The starting design is a nanobody that sits against a mostly helical face of bacterial ribosome-binding factor A. Structures and binding effects throughout are model predictions, not experimental findings.

Target: MNTRVSKIKKSQKESLLRKEISELLQEASLDNPQLQGLSASRVELSADKGIAHIFFFLPEGEGFFEKKLEFLKLFKPSLRKALANRIPGRYVPQLIFRYDNQLEKQIKIESLLDEVKKDFKDDES

Starting binder: QVQLVESGGGLVQAGGSLRLSCAASGSITSRTPMGWYRQAPGKQRELVAAIGADGRTVYADSVKGRFTLSRDNAKNTVYLQMNSLKPEDTAVYYCNVFLMPSYWGQGTQVTVSS

The two are predicted to dock like this:
């Protein structure tokens, strides 16, 4: 019971953080062009919920993300402060920003499958 | 609320130097990230330099090696030393605090003549 309920609550918190962080970054990008295009693809909380790993995917690739990362790190305190006003209990974990290599691989696999289906006229644009 | 007072802009010949200052007051701390953006006519504002709470600085590639950003935490003031100025550096330079929402100064004109 506790383990299953704990996993559901952790997953719900991860989804909330992903949504709120993405919304905040989009709002901030109106004034801060260096934040444009940054949207969290997923969030992973540590077991004690003290650390949140925030994953990003960019079509331009990991190298482009790395260029944005230095500014994102500078913006982190402002982001954490704004996030505290968006989540229950106002507790904000430490944020670690990462590139979503798993999503990038998944997208590449799906693209290869779409190319195979194209020979059978099953492609959707 | 945050108030930003910029100074140090002006007209300078290419190769010259200027030092911009931005004093911040109001609802800010010595750990508030601050920086400079610039905007040429018809273009979006672009980041020039930023300094974080830990003193880490970030520079646009076009200004690295020529511009230096520093901070006097006791005065909540940032300074942008601009050396080896080029005509393409001509813009209105805006001081910014990286809060949500961000706060901007009124801007100071920098004009670099050839």
């Amino acid at each position: 019971m506790n383990t299953r309920v704990s996993k559901i609550k952790k997953s719900q918190k991860e989804s909330l953080l992903r949504k709120e962080i993405s919304e905040l970054l989009q709002e901030a990008s109106l004034d801060n062009p260096q934040l444009q295009g940054l949207s969290a693809s997923r969030v992973e909380l540590s077991a004690d919920k003290g650390i949140a790993h925030i994953f990003f995917f960019l079509p331009e690739g990991e190298g482009f993300f790395e260029k944005k990362l230095e500014f994102l790190k500078l913006f982190k305190p402002s982001l954490r402060k704004a996030l505290a006003n968006r989540i229950p209990g106002r507790y904000v974990p430490q944020l670690i920003f990462r590139y979503d290599n798993q999503l990038e691989k998944q997208i590449k696999i799906e693209s290869l499958l779409d190319e195979v289906k194209k020979d059978f006229k099953d492609d959707e644009s | 609320q945050v108030q930003l007072v910029e100074s140090g802009g002006g007209l300078v010949q290419a190769g010259g130097s200027l030092r911009l200052s931005c004093a911040a007051s109001g609802s800010i701390t010595s750990r508030t990230p601050m920086g400079w953006y610039r905007q040429a006519p018809g273009k979006q504002r672009e980041l020039v330099a930023a300094i974080g709470a830990d003193g880490r600085t970030v520079y646009a590639d076009s200004v690295k090696g020529r511009f230096t950003l520093s901070r006097d935490n006791a005065k909540n003031t940032v300074y942008l030393q601009m050396n080896s100025l080029k005509p393409e550096d001509t813009a209105v330079y805006y001081c910014n605090v990286f809060l949500m929402p961000s706060y901007w100064g009124q801007g100071t004109q920098v004009t670099v003549s050839s």

Residues are numbered sequentially along each chain, without an antibody numbering scheme. In the binder's CDR3 loop, Met100 rests against target Leu24, Ala28, Phe75 and Ala82. Binder Phe98 lies on target Phe71 and Phe75, with a backbone hydrogen bond to target Ser78, while binder Ser102 meets target Asp31 and Asn32. From CDR2, Val58 reaches target Glu70 and Leu74. The framework also takes part, with Tyr37 on target Pro33, Leu47 on target Gln34 and Phe71, and Trp104 on target Asp31. This design is the current lead, and each round edits the lead and is judged against it.

The first round changes binder Met100 to Ala. The methionine sits among target Leu24, Ala28, Phe75 and Ala82. In this model, the edit appears to leave the binder far worse at binding, and it is dropped. No reliable pose emerges. Alanine's lone methyl group probably cannot reach into the nonpolar hollow that methionine occupies.

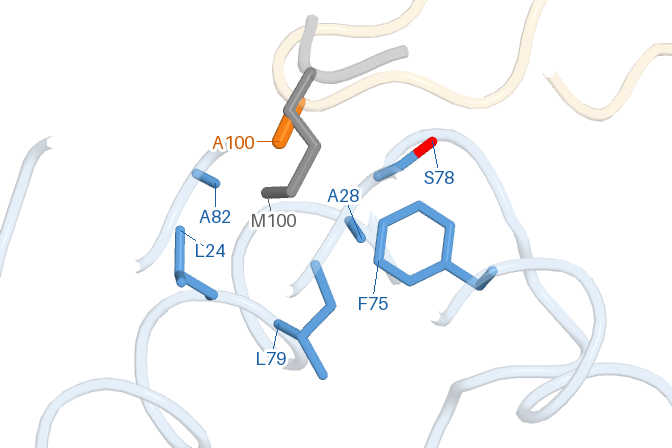
Met100 to Ala near target Leu24, Ala28, Phe75 and Ala82, with the old side chain gray, the new one orange and target residues blue. Throughout, dashed lines are the polar contacts of just the one model drawn; the text follows the consensus of the predictions, so the two can differ.

Next comes binder Arg56 to His, in CDR2, where the arginine only grazes target Lys73 and Leu74. The predicted call is no real change in binding, so the lead stays. Histidine makes no lasting contact. Elsewhere, binder Met100 picks up target Leu79, while binder Tyr37 and Ser102 lose their packing on target Pro33 and Asp31, respectively. The arginine seems to contribute little from the rim of the interface.

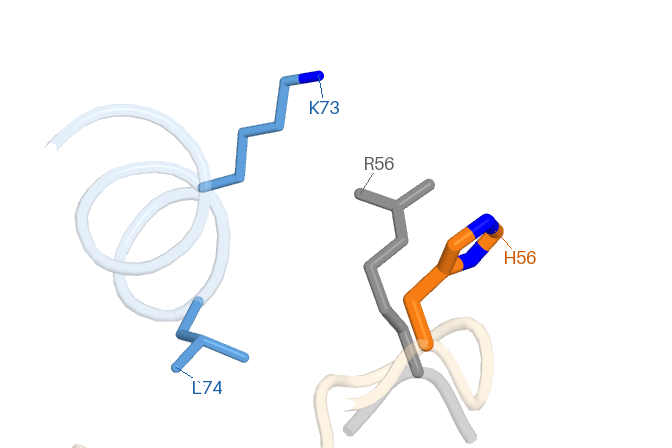
Arg56 to His beside target Lys73 and Leu74.

Binder Leu99 to Arg alters a CDR3 residue that just brushes target Ser78. With this edit, the binder is predicted to grip the target much less well, and leucine stays. The model cannot place the variant with confidence. So light a contact hardly explains the loss, though a long, positive side chain may be unwelcome near target Lys81.

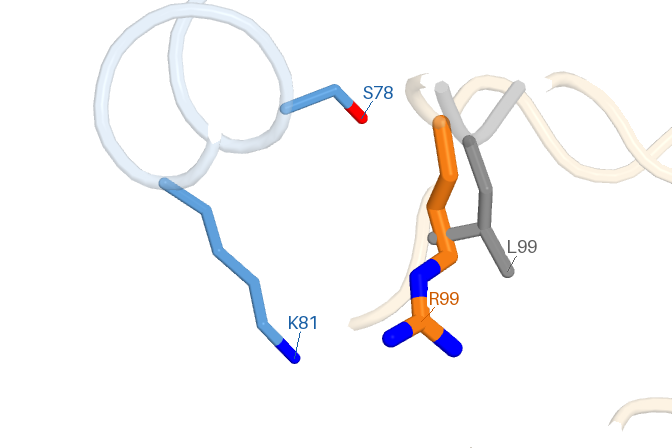
Leu99 to Arg near target Ser78 and Lys81.

Binder Met100 to Tyr returns to the residue lying against target Leu24, Ala28, Phe75 and Ala82. Predicted affinity decreases, and the edit is set aside. Again there is no dependable pose. Methionine can bend to fit a hollow, whereas tyrosine's rigid ring and polar hydroxyl are probably harder to accommodate.

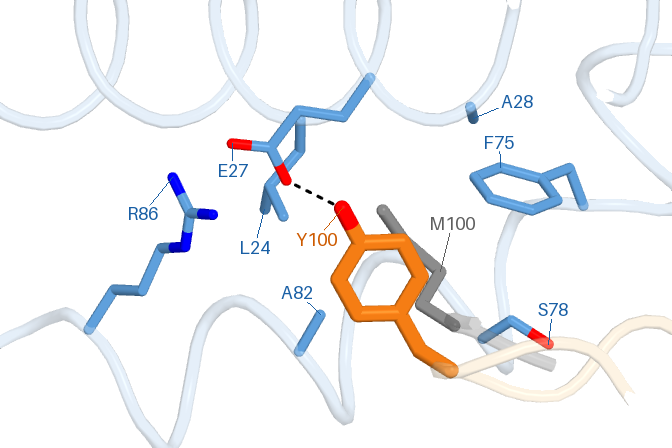
Met100 to Tyr among target Leu24, Ala28, Phe75 and Ala82, with Glu27 and Arg86 also drawn.

The next round combines binder Arg56 to Asn, Leu99 to Phe and Ser102 to Thr. Arg56 skims target Lys73 and Leu74, Leu99 skims target Ser78, and Ser102 lies against target Asp31 while hydrogen bonding to Asn32. In the model, the trio appears to make a better binder, and it becomes the current lead.

The contacts change little. Binder Asn56 and Phe99 remain marginal, Thr102 does what serine did, and Ala50 now settles against target Leu74. Removing a positive charge near target Lys73 could help, but histidine at that position brought no gain. None of the three edits can be credited individually.

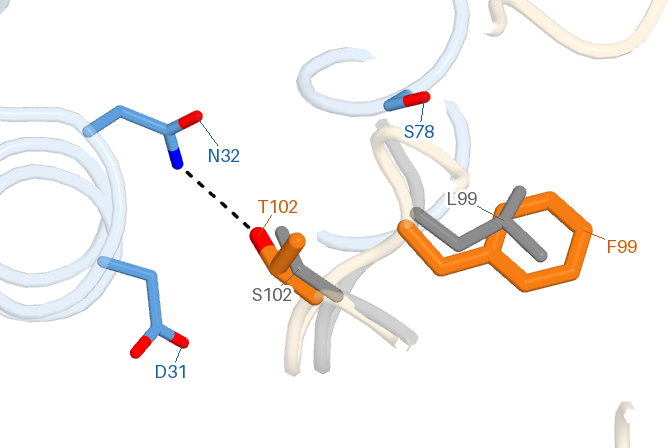
Ser102 to Thr and Leu99 to Phe, with target Asp31, Asn32 and Ser78.

Binder Thr102 to Pro replaces the residue that rests on target Asp31 and hydrogen bonds to Asn32. The predicted call is reduced binding, so threonine stays. Proline still touches target Asp31, but the bond to Asn32 disappears. With neither a hydroxyl nor a backbone NH, proline is likely a poor partner for this polar patch.

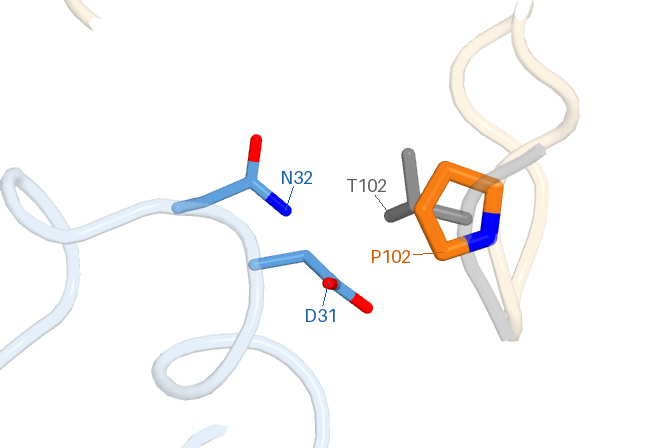
Thr102 to Pro beside target Asp31 and Asn32.

Binder Val58 to His changes a CDR2 residue that, in the current lead, leans on target Glu70. With histidine, the modelled grip is weaker, and the edit is not kept. The new side chain finds no stable contact, and binder Met100 loses touch with target Leu24. Valine's compact, nonpolar shape probably fits against the target helix better than a polar ring does.

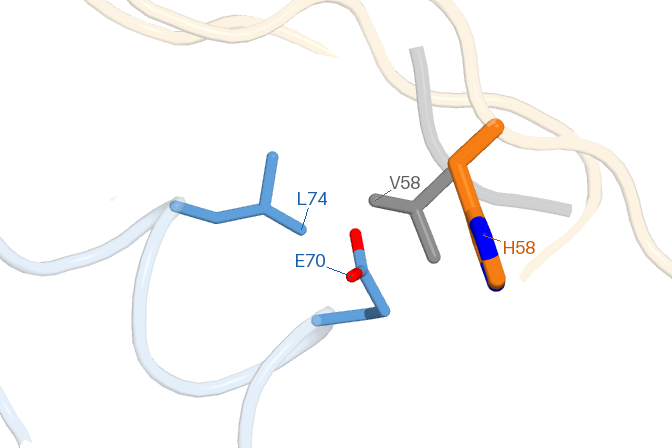
Val58 to His near target Glu70 and Leu74.

Binder Met100 to Lys again edits the residue nestled among target Leu24, Ala28, Phe75 and Ala82. Affinity is expected to fall, and methionine remains. Lysine gives up those partners to form a salt bridge with target Glu27, which also brings it near the like charge of target Arg86.

The whole pose shifts. Binder Pro33 and Phe99 meet target Phe75, and binder Ala53 meets target Pro77. Meanwhile, binder Tyr37 and Phe98 lose their hydrogen bonds to target Asn32 and Ser78, respectively, and binder Ala50 leaves target Leu74. A new salt bridge apparently does not repay the loss of nonpolar burial.

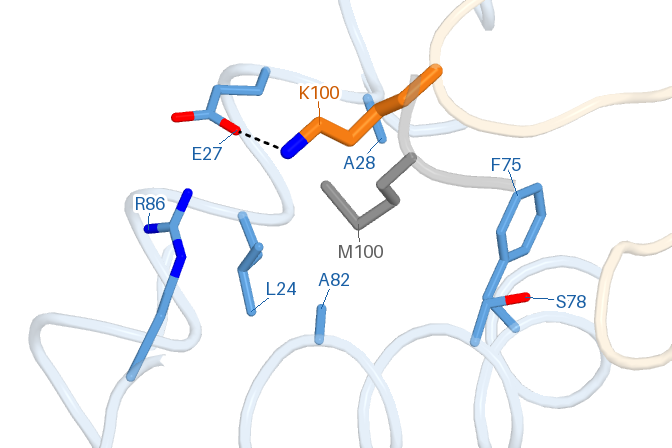
Met100 to Lys with target Leu24, Glu27, Ala28, Phe75, Ala82 and Arg86.

Binder Ala50 to Pro, Ile51 to Leu and Phe99 to Leu arrive together. Ala50 sits on target Leu74, Ile51 grazes that same leucine, and Phe99 grazes target Ser78. In this model, the set leaves the binder far worse at binding, and it is discarded. No trustworthy pose is found. Proline could distort the strand leading into CDR2, but this round cannot separate its effect from the others.

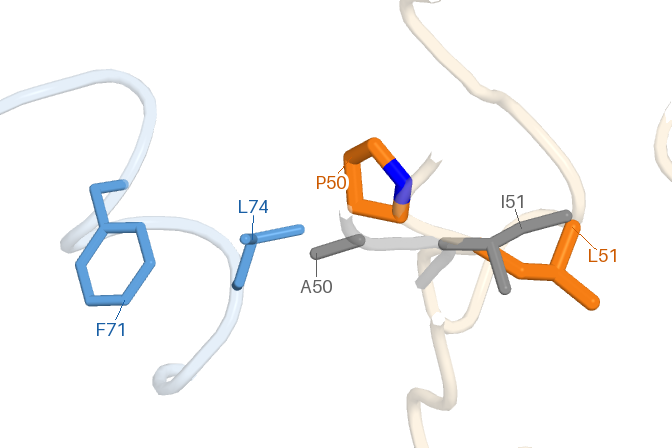
Ala50 to Pro and Ile51 to Leu near target Phe71 and Leu74.

Binder Thr102 to Asn revisits the contact with target Asp31 and the hydrogen bond to Asn32. The predicted call is enhanced binding, and this variant becomes the current lead. Asparagine keeps both interactions and adds a backbone hydrogen bond with target Asp31. Its amide can both donate and accept hydrogen bonds, and it may seat the loop better against these polar residues.

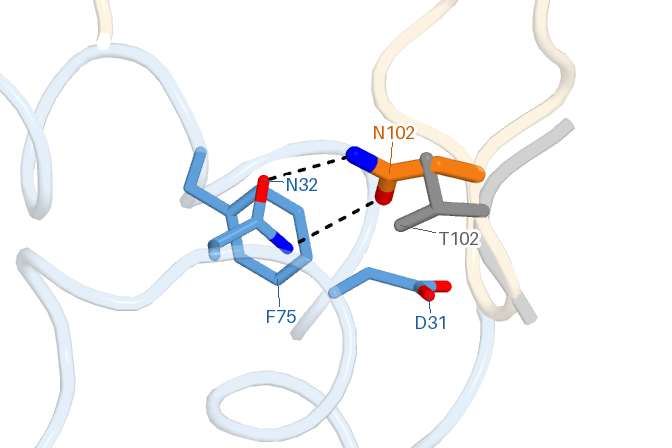
Thr102 to Asn with target Asp31, Asn32 and Phe75.

Binder Ala50 to Trp changes a residue that now lies against both target Phe71 and Leu74. With tryptophan, the predicted grip is far weaker, so alanine stays. The model settles on no clear pose. If a methyl group already reaches the target here, there is probably no room for a double ring, however hydrophobic it is.

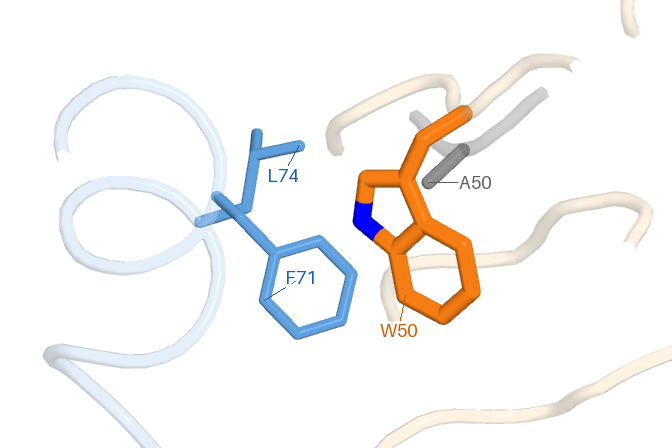
Ala50 to Trp against target Phe71 and Leu74.

Another round joins binder Gly52 to Tyr, Phe98 to Ser and Phe99 to Leu. Gly52 lightly touches target Leu74, and Phe99 lightly touches target Phe75 and Ser78. Phe98 lies on target Phe71 and Phe75 and makes a backbone hydrogen bond to Ser78. Predicted affinity drops sharply, and the lead is unchanged. The variant has no convincing pose. Losing the ring at 98 is a plausible cause, but so is crowding from tyrosine at 52, and the reversal at 99 may also contribute.

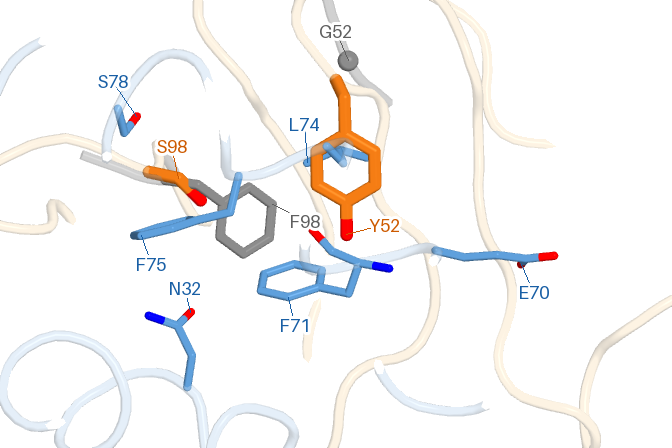
Phe98 to Ser and Gly52 to Tyr, laid onto the earlier design's pose, near target Phe71, Leu74, Phe75 and Ser78.

Binder Gly52 to Ser is a single edit at that glancing contact with target Leu74. In this model, it appears to leave binding no better or worse, and glycine is retained. Serine touches the leucine just as lightly, and binder Phe99 gains contact with target Lys81. There seems to be space for a small side chain, but little for it to do.

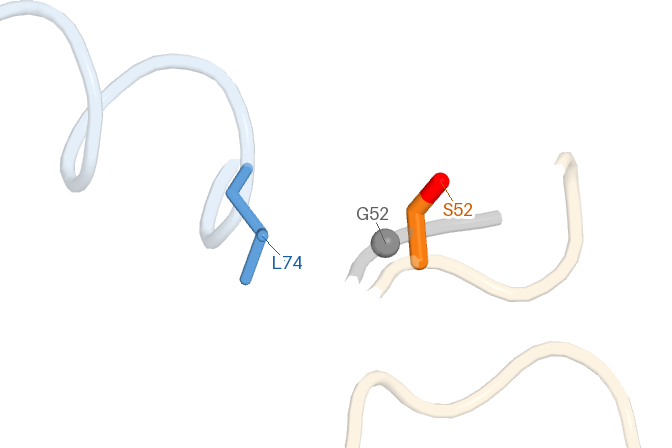
Gly52 to Ser beside target Leu74.

Binder Pro101 to Gly alters a CDR3 residue that only brushes target Asp31. The predicted call is greatly reduced binding, so proline stays. Glycine makes a backbone hydrogen bond to target Asp31, and binder Arg31 reaches target Pro77, Ser78 and Lys81. However, binder Tyr37 loses its hydrogen bonds to target Asn32 and Gln34, and binder Leu47 comes off Gln34. Proline probably holds CDR3 in shape, which would explain how a residue with so little contact can matter so much.

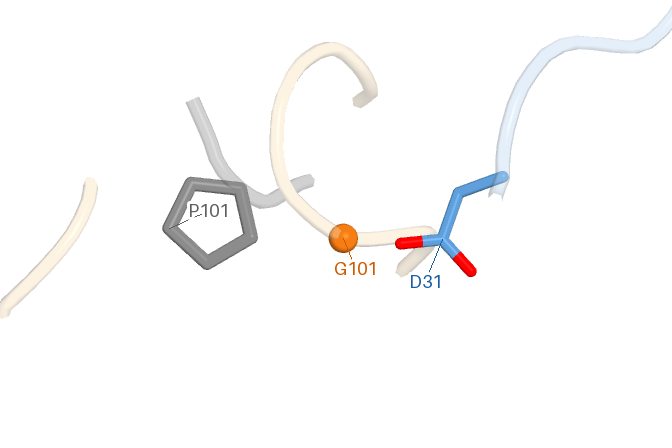
Pro101 to Gly beside target Asp31.

Binder Val58 to Ala returns to the side chain resting on target Glu70. With alanine, the binder is predicted to grip far less well, and the edit is dropped. No pose can be assigned with confidence. Alongside the histidine result, this suggests that the site needs about valine's bulk and shape, although one lost contact does not fully explain so large a fall.

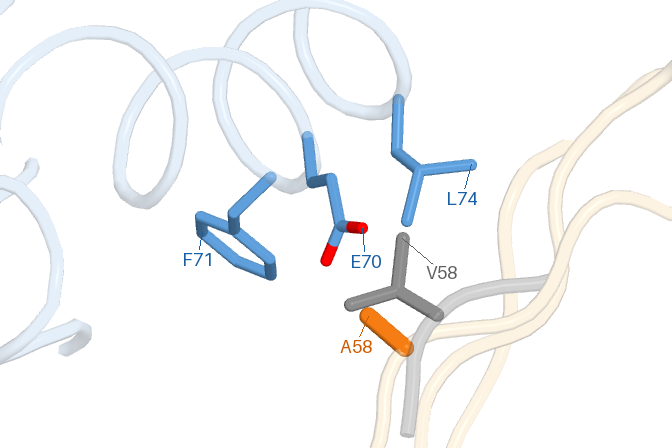
Val58 to Ala near target Glu70, Phe71 and Leu74.

Binder Phe99 to Thr replaces a ring that only skims target Phe75 and Ser78. Affinity is expected to increase, and this variant becomes the current lead. Threonine touches the same residues just as faintly. The gains lie elsewhere, as binder Tyr37 rests on target Pro33 and binder Trp104 hydrogen bonds to target Asp31. The effect is probably indirect, with a small, branched residue helping the loop and framework settle against the target.

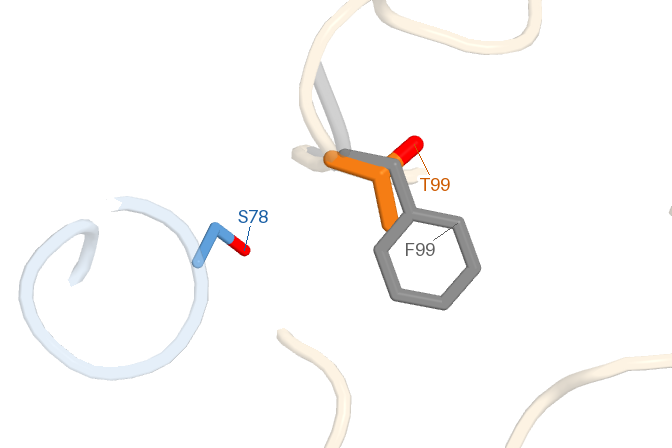
Phe99 to Thr beside target Ser78.

Binder Ile51 to Val, Asn56 to Thr and Phe98 to Leu are made together. Ile51 and Asn56 each graze target Leu74, while Phe98 covers target Phe71 and Phe75 and makes a backbone hydrogen bond to Ser78. In the model, the combination appears to leave the binder worse at binding, and it is not kept.

Binder Val51 and Thr56 stay peripheral. Leu98 keeps target Phe71 and the backbone bond but no longer reaches Phe75. Binder Val58 gains target Leu74, yet binder Pro33 loses it, and both gains of the previous round vanish. The smaller side chain at 98 is a reasonable suspect, though it is not tested alone.

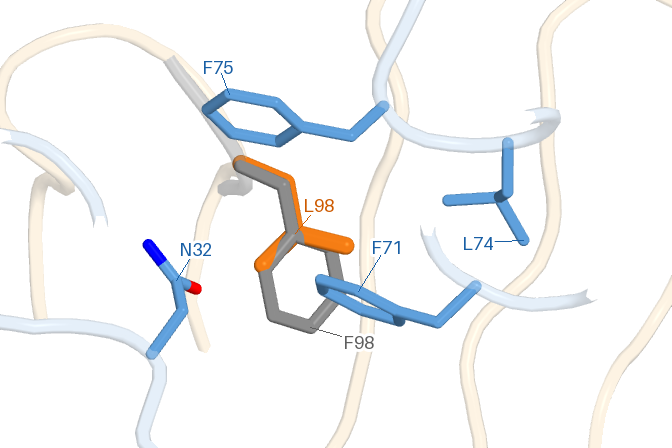
Phe98 to Leu with target Asn32, Phe71, Leu74 and Phe75.

The best design overall is the lead that emerged from Phe99 to Thr. It differs from the start by Arg56 to Asn, Leu99 to Thr and Ser102 to Asn. It is predicted to bind far better than the starting design, and its interface is modelled with confidence.

Final binder: QVQLVESGGGLVQAGGSLRLSCAASGSITSRTPMGWYRQAPGKQRELVAAIGADGNTVYADSVKGRFTLSRDNAKNTVYLQMNSLKPEDTAVYYCNVFTMPNYWGQGTQVTVSS

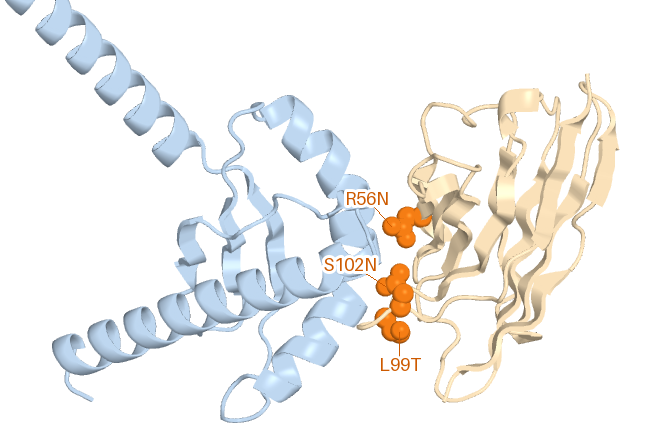
The whole final complex, with the target pale blue, the binder pale orange and the side chains that differ from the start as orange spheres.

The predictions favor a binder that fits the target's nonpolar helical surface closely. Binder position 100 wants a flexible, hydrophobic side chain against target Leu24, Ala28 and Phe75, and methionine outperforms alanine, tyrosine and lysine there. Phe98 spans target Phe71 and Phe75 and seems worth keeping, though it is only ever changed in combination. Position 50 favors a small residue against target Phe71 and Leu74, and position 58 favors valine against target Glu70.

Along the target's polar stretch from Leu30 to Gln34, the predictions favor hydrogen bonding partners. Binder Asn102 engages target Asp31 and Asn32, supported by framework Tyr37, Arg45 and Trp104, with Leu47 resting on target Gln34 and Phe71. Within CDR3, proline at 101 and threonine at 99 are preferred, probably for the loop shape they support. The changes to avoid are positive charge at 99 or 100, bulk at 50, glycine at 101, proline at 102, and trimming the side chains at 58 or 100.